Target, a DUF1798 family protein from Evansella: MNSSNERLKIITVKLQKMNKQALKNFEQYALNKTSADFQSEVKPFADEVNELANEWRSLATEFIYQAKPKYIQQTLIDNAHENMQIEAVTCFQGDTKRKRFMERNKSISFLLDGILSTLNEKQY

Starting design, a 66-residue minibinder: SYGFLEEFFDGENLLLAQYLATQAKSVQEAVDLYKTVKRISPEVAEKFKQFLKDNPEFAEVYRRIN

Folding the sequences together gives this model.
Amino acid sequence: MNSSNERLKIITVKLQKMNKQALKNFEQYALNKTSADFQSEVKPFADEVNELANEWRSLATEFIYQAKPKYIQQTLIDNAHENMQIEAVTCFQGDTKRKRFMERNKSISFLLDGILSTLNEKQY
Amino acid sequence: SYGFLEEFFDGENLLLAQYLATQAKSVQEAVDLYKTVKRISPEVAEKFKQFLKDNPEFAEVYRRIN
Repeated sequence: MNSSNERLKIITVKLQKMNKQALKNFEQYALNKTSADFQSEVKPFADEVNELANEWRSLATEFIYQAKPKYIQQTLIDNAHENMQIEAVTCFQGDTKRKRFMERNKSISFLLDGILSTLNEKQY
Repeated sequence: SYGFLEEFFDGENLLLAQYLATQAKSVQEAVDLYKTVKRISPEVAEKFKQFLKDNPEFAEVYRRIN
């Protein structure tokens, strides 16, 4: 296992946890119809997601270039990266619509699962 | 460009505008963000303008949109 692929696995698992936390945030703020404080809650969470997602995108891009998996293309990586950035903020908005949020959250989850599955397959 | 915001602005999106401002790579990019927000929702733009005024890191952006 090369170190880039091991790092990609670690970050992907962290992003799965952030995605679950974003769902919890959404449920809290949608229930209350309130928005979180920008400086103390939104920005720290979004900065952490964005930092991880930026490194993830770079490593995932390198991974698919090397492994050439059949069902994971660059456009899916780019879409997941953008979706994670949007979700990390909109999960704190009391007026974010449930259908749109859930579709984005599930799309992120499916792609991150796909990366991990492909990494585990290529290890051998 | 911030044209993609029209797809995601279906409520009060002040937090998204504020966050995108902190990620802008230039004063001009943040000014362009403001113009896009104003075109979509003048009400959100007024709140966003106050955010820019209240945060010293955006002083030049605030100056340019007034």

The site was largely helical. Binder helix 2 lay against target Phe38, Val42, Lys43, Ala46, Asp47, Val89, Phe92 and Gln93, and binder Phe51 also reached Phe38. The binder's N-terminal region met target Ile86, Asp95, Arg100 and Arg104. All structures and outcomes described here were computed, and none was measured experimentally.

The p.Tyr19Met/p.Phe51Lys variant was predicted to bind far less strongly than the starting design. It could not be placed reliably on the target. In helix 2, Tyr19 had rested against target Phe38, Lys43, Ala46 and Val89 and hydrogen-bonded to Asp47, while Phe51, in helix 4, had contacted Phe38. Losing either aromatic ring could have been responsible.

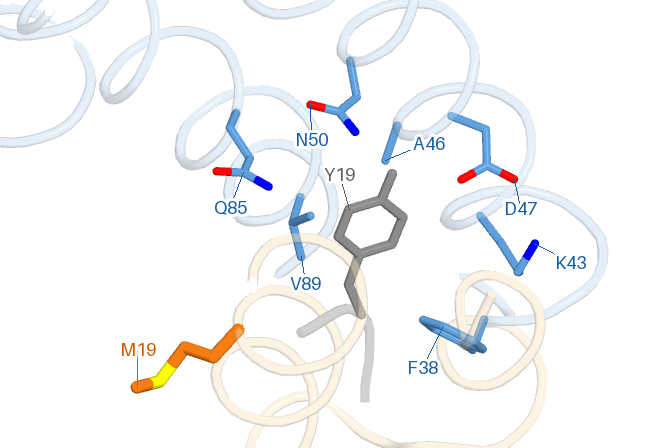
Substitution p.Tyr19Met laid onto the earlier pose near target Phe38, Ala46 and Asp47, with the old side chain gray, the new one orange and target residues blue. The close-ups each come from a single predicted structure, whose polar contacts are dashed; the discussion ignores those that don't recur across predictions.

With p.Phe8Met/p.Gln18Met/p.Asn55Ser in place, predicted binding rose, and this variant became the current lead. Loop residue Met8 kept phenylalanine's contact with target Ile86 but not with Arg104, and Ser55 lost a marginal contact with target Gln39. Met18, in helix 2, lay against target Phe38 as glutamine had. Its nonpolar side chain may have suited that ring better, although no substitution was isolated.

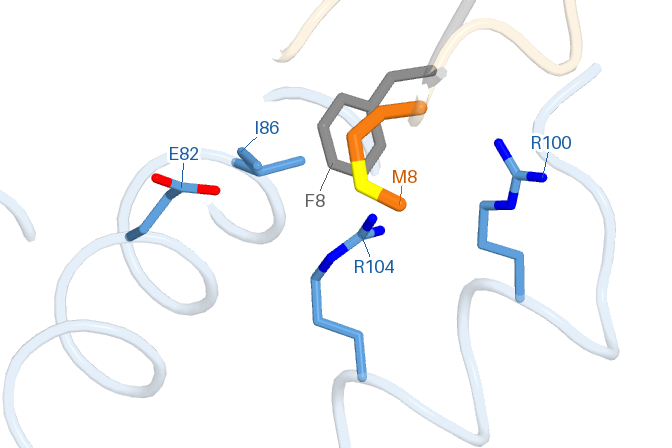
Substitution p.Phe8Met with target Ile86, Arg100 and Arg104.

The modeled complex suggested that p.Glu12Tyr/p.Tyr19Ile greatly loosened binding relative to the current lead. No dependable pose emerged. The backbone of Glu12, in helix 2, had hydrogen-bonded to target Asp95, despite their like charges. Short, branched isoleucine presumably could neither cover Tyr19's surface nor replace its side-chain hydrogen bonding to target Asp47.

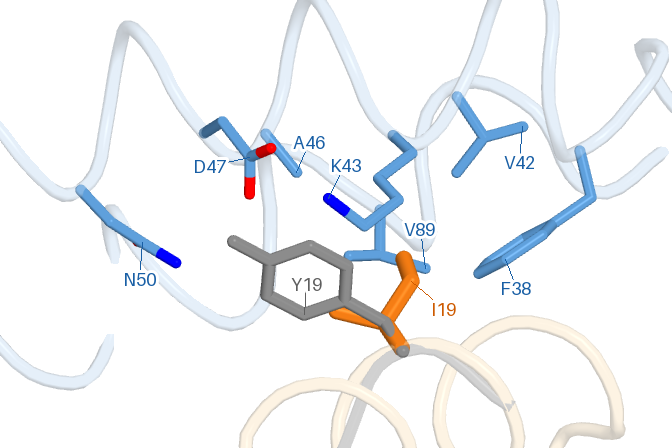
Substitution p.Tyr19Ile laid onto the earlier pose near target Phe38, Lys43 and Asp47.

When p.Met8Ile/p.Asp10Glu/p.Gln23Asp was introduced, the predicted complex was weaker. Ile8 lost target Ile86, and Glu10 only grazed target Arg100, with which Asp10 had formed a salt bridge. Asp23 gave up a faint contact with target Asp47, possibly through charge repulsion. The binder's N-terminus gained contacts with target Glu82, but backbone hydrogen bonds to target Asp95 and Gln93 disappeared.

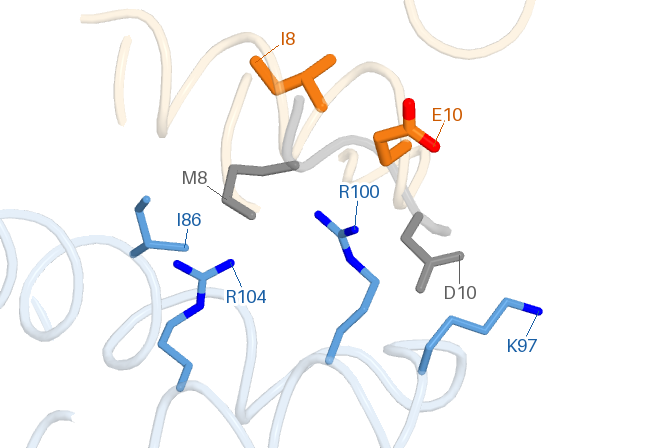
Substitutions p.Asp10Glu/p.Met8Ile with target Ile86, Arg100 and Arg104.

The p.Leu14Tyr/p.Tyr19Ile variant was expected to bind much less strongly. Again, its position on the target was uncertain. Leu14, in helix 2, had only brushed target Gln93, so the loss of Tyr19's extensive contacts was the likelier cause.

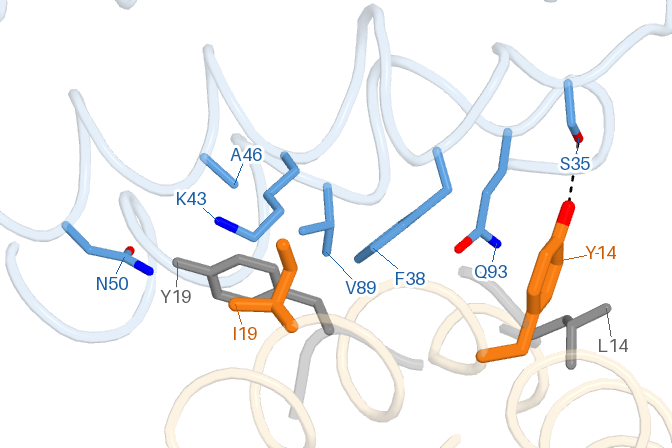
Substitutions p.Tyr19Ile/p.Leu14Tyr with target Phe38, Ala46 and Gln93.

With p.Gly11His/p.Met18Ile in place, predicted binding fell sharply. His11, early in helix 2, lost glycine's slight contact with target Asp95. Ile18 still met target Phe38, but binder Leu15, Thr22 and Phe51 lost target Val42, Lys43 and Phe38, respectively. Histidine's bulk or isoleucine's branching may have unsettled the helix, outweighing a new contact between binder Phe4 and target Glu82.

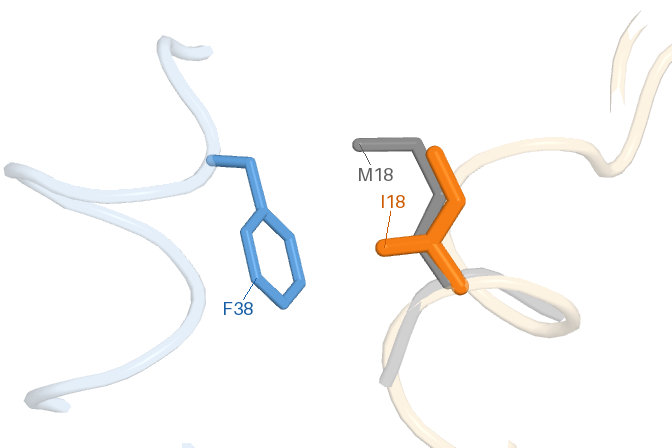
Substitution p.Met18Ile beside target Phe38.

Modeling suggested that p.Asp10Ser/p.Glu12Pro/p.Leu16Lys loosened binding considerably. Ser10 lost the salt bridge to target Arg100, and Pro12, which lacks an amide hydrogen, lost the backbone bond to target Asp95. In helix 2, charged Lys16 scarcely reached the nonpolar target Val89 that leucine had covered. New salt bridges from binder Glu7 to target Arg100 and Arg104 apparently did not compensate.

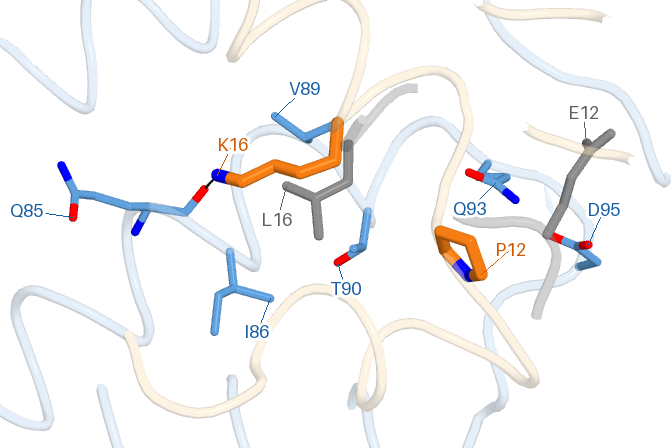
Substitutions p.Leu16Lys/p.Glu12Pro with target Val89, Gln93 and Asp95.

When p.Asp10Tyr/p.Tyr19Arg was introduced, the predicted complex was much weaker. Tyr10 lay against target Arg100 without a salt bridge. Arg19 formed one with target Asp47 and retained much of tyrosine's packing, but it lost target Lys43, the pose shifted, and binder Leu16 lost its backbone bond to target Gln93. Charge pairing may have been a poor replacement for the ring's fit.

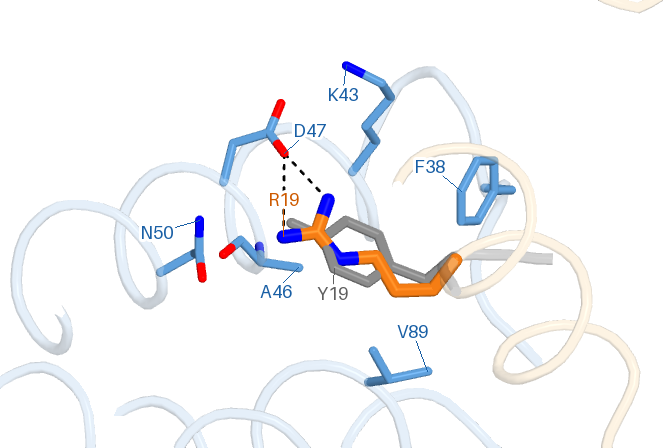
Substitution p.Tyr19Arg with target Phe38, Lys43 and Asp47.

The p.Phe9Asn/p.Phe51Trp variant was predicted to bind more strongly, and it became the current lead. Loop residue Phe9 had made no stable contact, whereas Asn9 hydrogen-bonded to the backbone of target Asp95. Trp51 presented a larger ring to target Phe38, which binder Leu15 no longer contacted. Binder Glu12 left the like-charged target Asp95 to pack against Thr90 and hydrogen-bond to Thr96, and binder Phe4 gained target Glu82. Either substitution could have contributed.

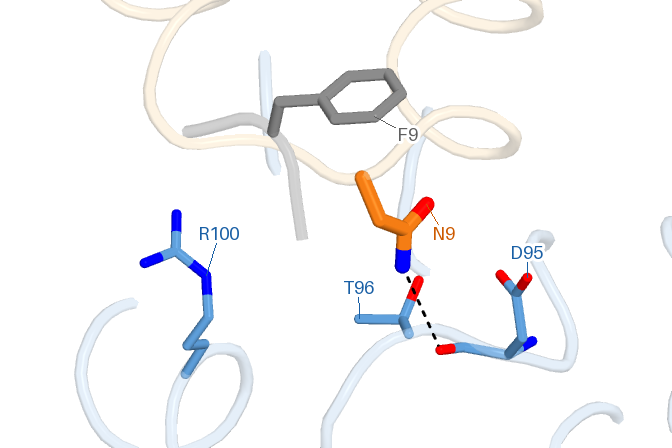
Substitution p.Phe9Asn with target Asp95, Thr96 and Arg100.

With p.Thr36Val/p.Arg39Lys/p.Ser41Asn in place, predicted binding stayed about level, and the current lead was retained. These positions, in helix 3 and the following loop, had no lasting target contact before or after substitution.

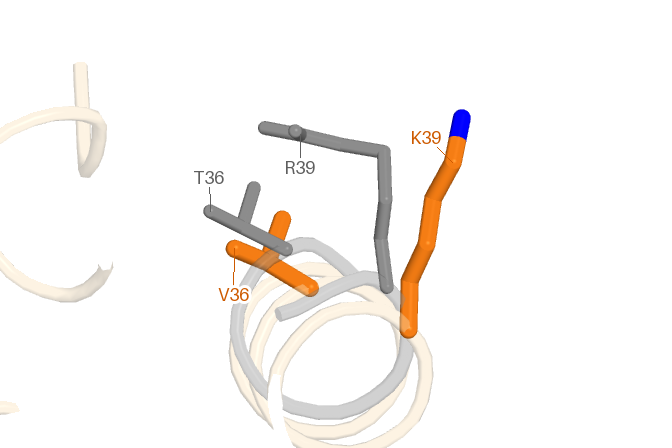
Substitutions p.Thr36Val/p.Arg39Lys, with no target residue close enough to be drawn.

The modeled complex suggested that p.Arg39Lys/p.Ala59Ser left binding essentially unchanged, and it was not adopted. Both positions, in helices 3 and 5, remained outside the interface. A hydrogen bond to target Asn50 passed from binder Gln23 to Tyr19.

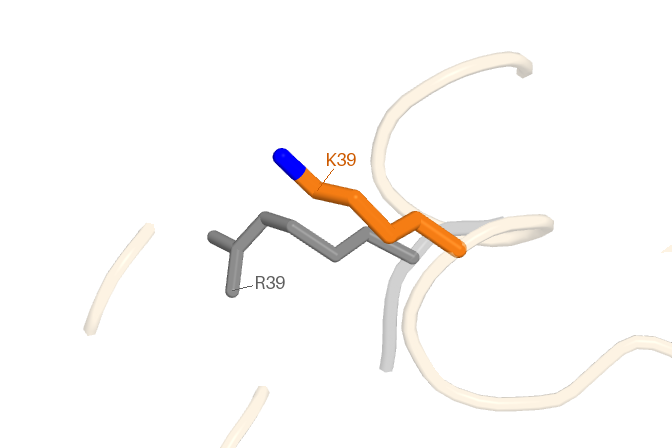
Substitution p.Arg39Lys, with no target residue near enough to show.

When p.Gly11Thr/p.Leu20Tyr was introduced, the predicted complex was weaker. Thr11 turned glycine's marginal contacts with target Gln93 and Asp95 into packing and a hydrogen bond to Asp95. Tyr20, in helix 2, remained peripheral like leucine, skimming target Gln85 and now Ile86. Binder Leu15 lost target Val42, but the contacts did not clearly explain the decline.

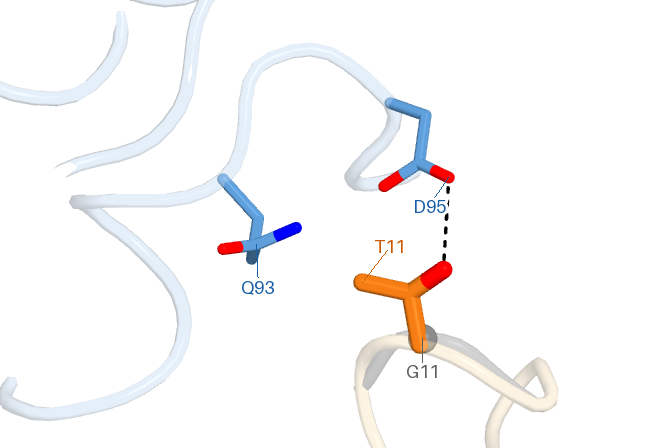
Substitution p.Gly11Thr with target Gln93 and Asp95.

The p.Glu12Tyr/p.Leu15Val/p.Thr22Gln variant was expected to bind far less strongly. No reliable complex was obtained. All three helix 2 residues had engaged the target: Glu12 at Thr90, Gln93 and Thr96, Leu15 at Val42 and Val89, and Thr22 at Phe38 and Lys43. Altering their shapes together may have spoiled the fit of the helix.

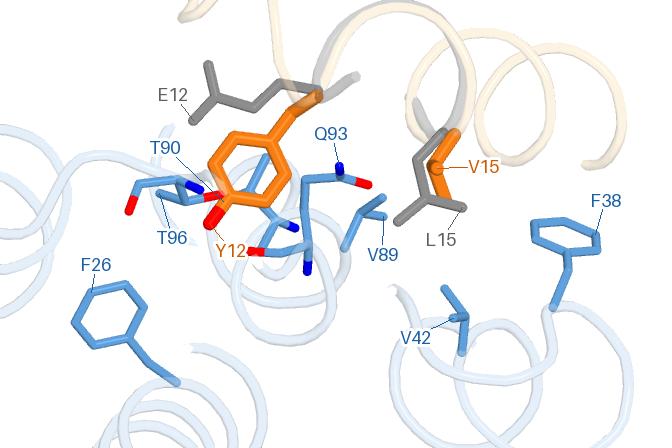
Substitutions p.Glu12Tyr/p.Leu15Val laid onto the earlier pose near target Val42, Val89, Thr90 and Thr96.

With p.Asn13Leu/p.Ser55Asn in place, predicted binding rose, giving a new current lead. Position 13 made no stable target contact with either residue, and the restored loop residue Asn55 only brushed target Gln39. These contacts did not explain the gain, although leucine's greater helix propensity might have steadied helix 2.

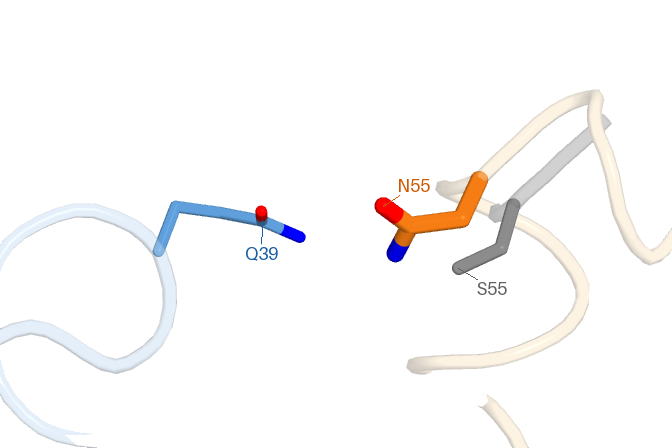
Substitution p.Ser55Asn beside target Gln39.

Modeling suggested that p.Met8Ser/p.Leu15Ser made little difference to binding, and the current lead was kept. Ser8 lost target Ile86. Ser15 exchanged leucine's packing against target Val42, Val89 and Phe92 for a hydrogen bond to Gln93, which binder Glu12 no longer contacted. New backbone bonds from binder Glu7 and Gly11 to target Lys97 and Asp95, respectively, may have offset the lost nonpolar contacts.

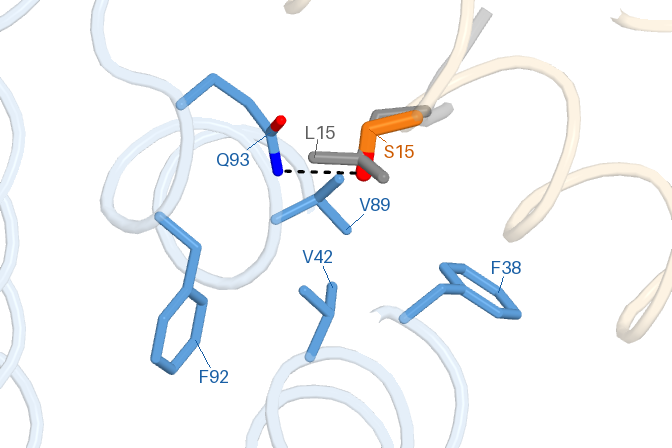
Substitution p.Leu15Ser with target Val42, Val89, Phe92 and Gln93.

When p.Glu7Tyr/p.Tyr19Leu was introduced, the predicted complex was far weaker. Tyr7, in helix 1, preserved the backbone bond to target Arg100. Leu19 still met target Phe38, Ala46 and Val89, but it lost Lys43, Asp47 and all of tyrosine's hydrogen bonds. Neighboring binder Leu15 and Leu16 also shed contacts, suggesting that a purely aliphatic residue at position 19 seated the helix poorly.

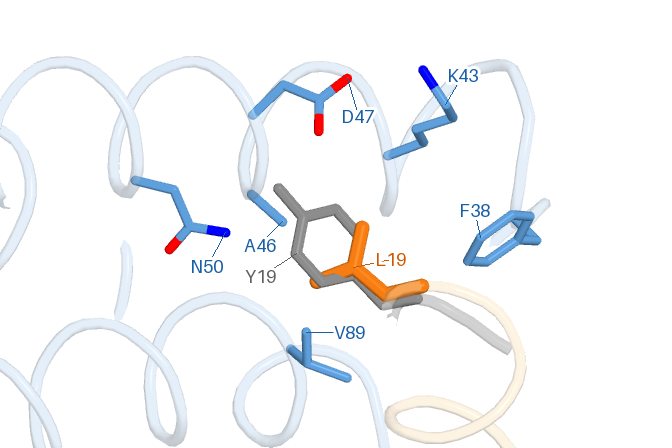
Substitution p.Tyr19Leu with target Phe38, Lys43, Asp47 and Val89.

The p.Glu12Lys/p.Leu16Tyr variant was predicted to bind much less strongly. Lys12 formed a salt bridge with target Asp95 but lost glutamate's hydrogen bond to Thr96. Tyr16 kept target Val89 while trading Thr90 for Ile86, and binder Phe4 lost target Glu82. The charge reversal or the bulkier ring may have disturbed the fit.

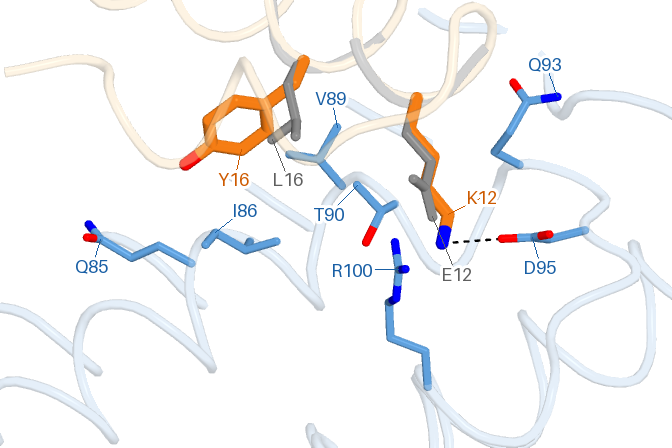
Substitutions p.Glu12Lys/p.Leu16Tyr with target Ile86, Val89, Thr90 and Asp95.

The best design overall carried p.Phe8Met/p.Phe9Asn/p.Asn13Leu/p.Gln18Met/p.Phe51Trp, with position 55 back at asparagine. It had a confidently modeled interface and was predicted to bind far more strongly than the starting design.

Final design: SYGFLEEMNDGELLLLAMYLATQAKSVQEAVDLYKTVKRISPEVAEKFKQWLKDNPEFAEVYRRIN

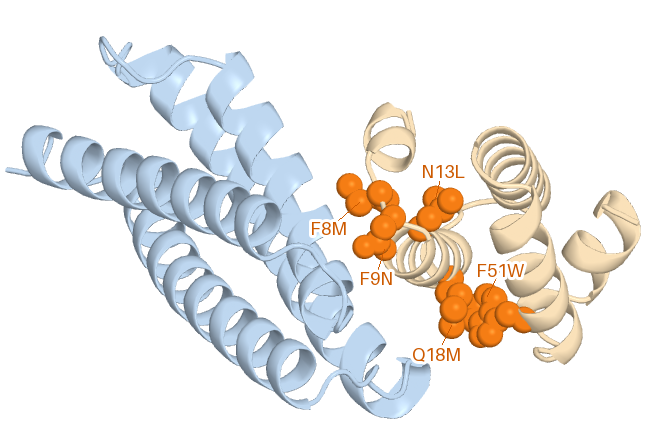
The final complex, with the target pale blue, the binder pale orange and side chains that differ from the start shown as orange spheres.

For this target, the predictions favored a helix centered on binder Tyr19, with its ring against target Phe38, Lys43, Ala46 and Val89 and hydrogen bonds to Ala46 and Asp47. Every variant replacing it fared far worse, although each carried another substitution. Around target Phe38, they favored nonpolar Met18 and aromatic Trp51 alongside Thr22. Leu16 suited target Val89 and Thr90, while position 15 tolerated serine in a variant that gained polar contacts. Near the target loop, the favored binder residues were polar: Asn9 for the Asp95 backbone and Glu12 for Thr96.

The predictions disfavored variants with aliphatic residues or arginine at binder position 19, lysine or tyrosine at 16, tyrosine, proline or lysine at 12, or replacements for Gly11 or Asp10, though none of these was tested alone. New salt bridges did not rescue variants that lost other contacts, and the substitutions tried in helices 3 and 5 brought no predicted gain.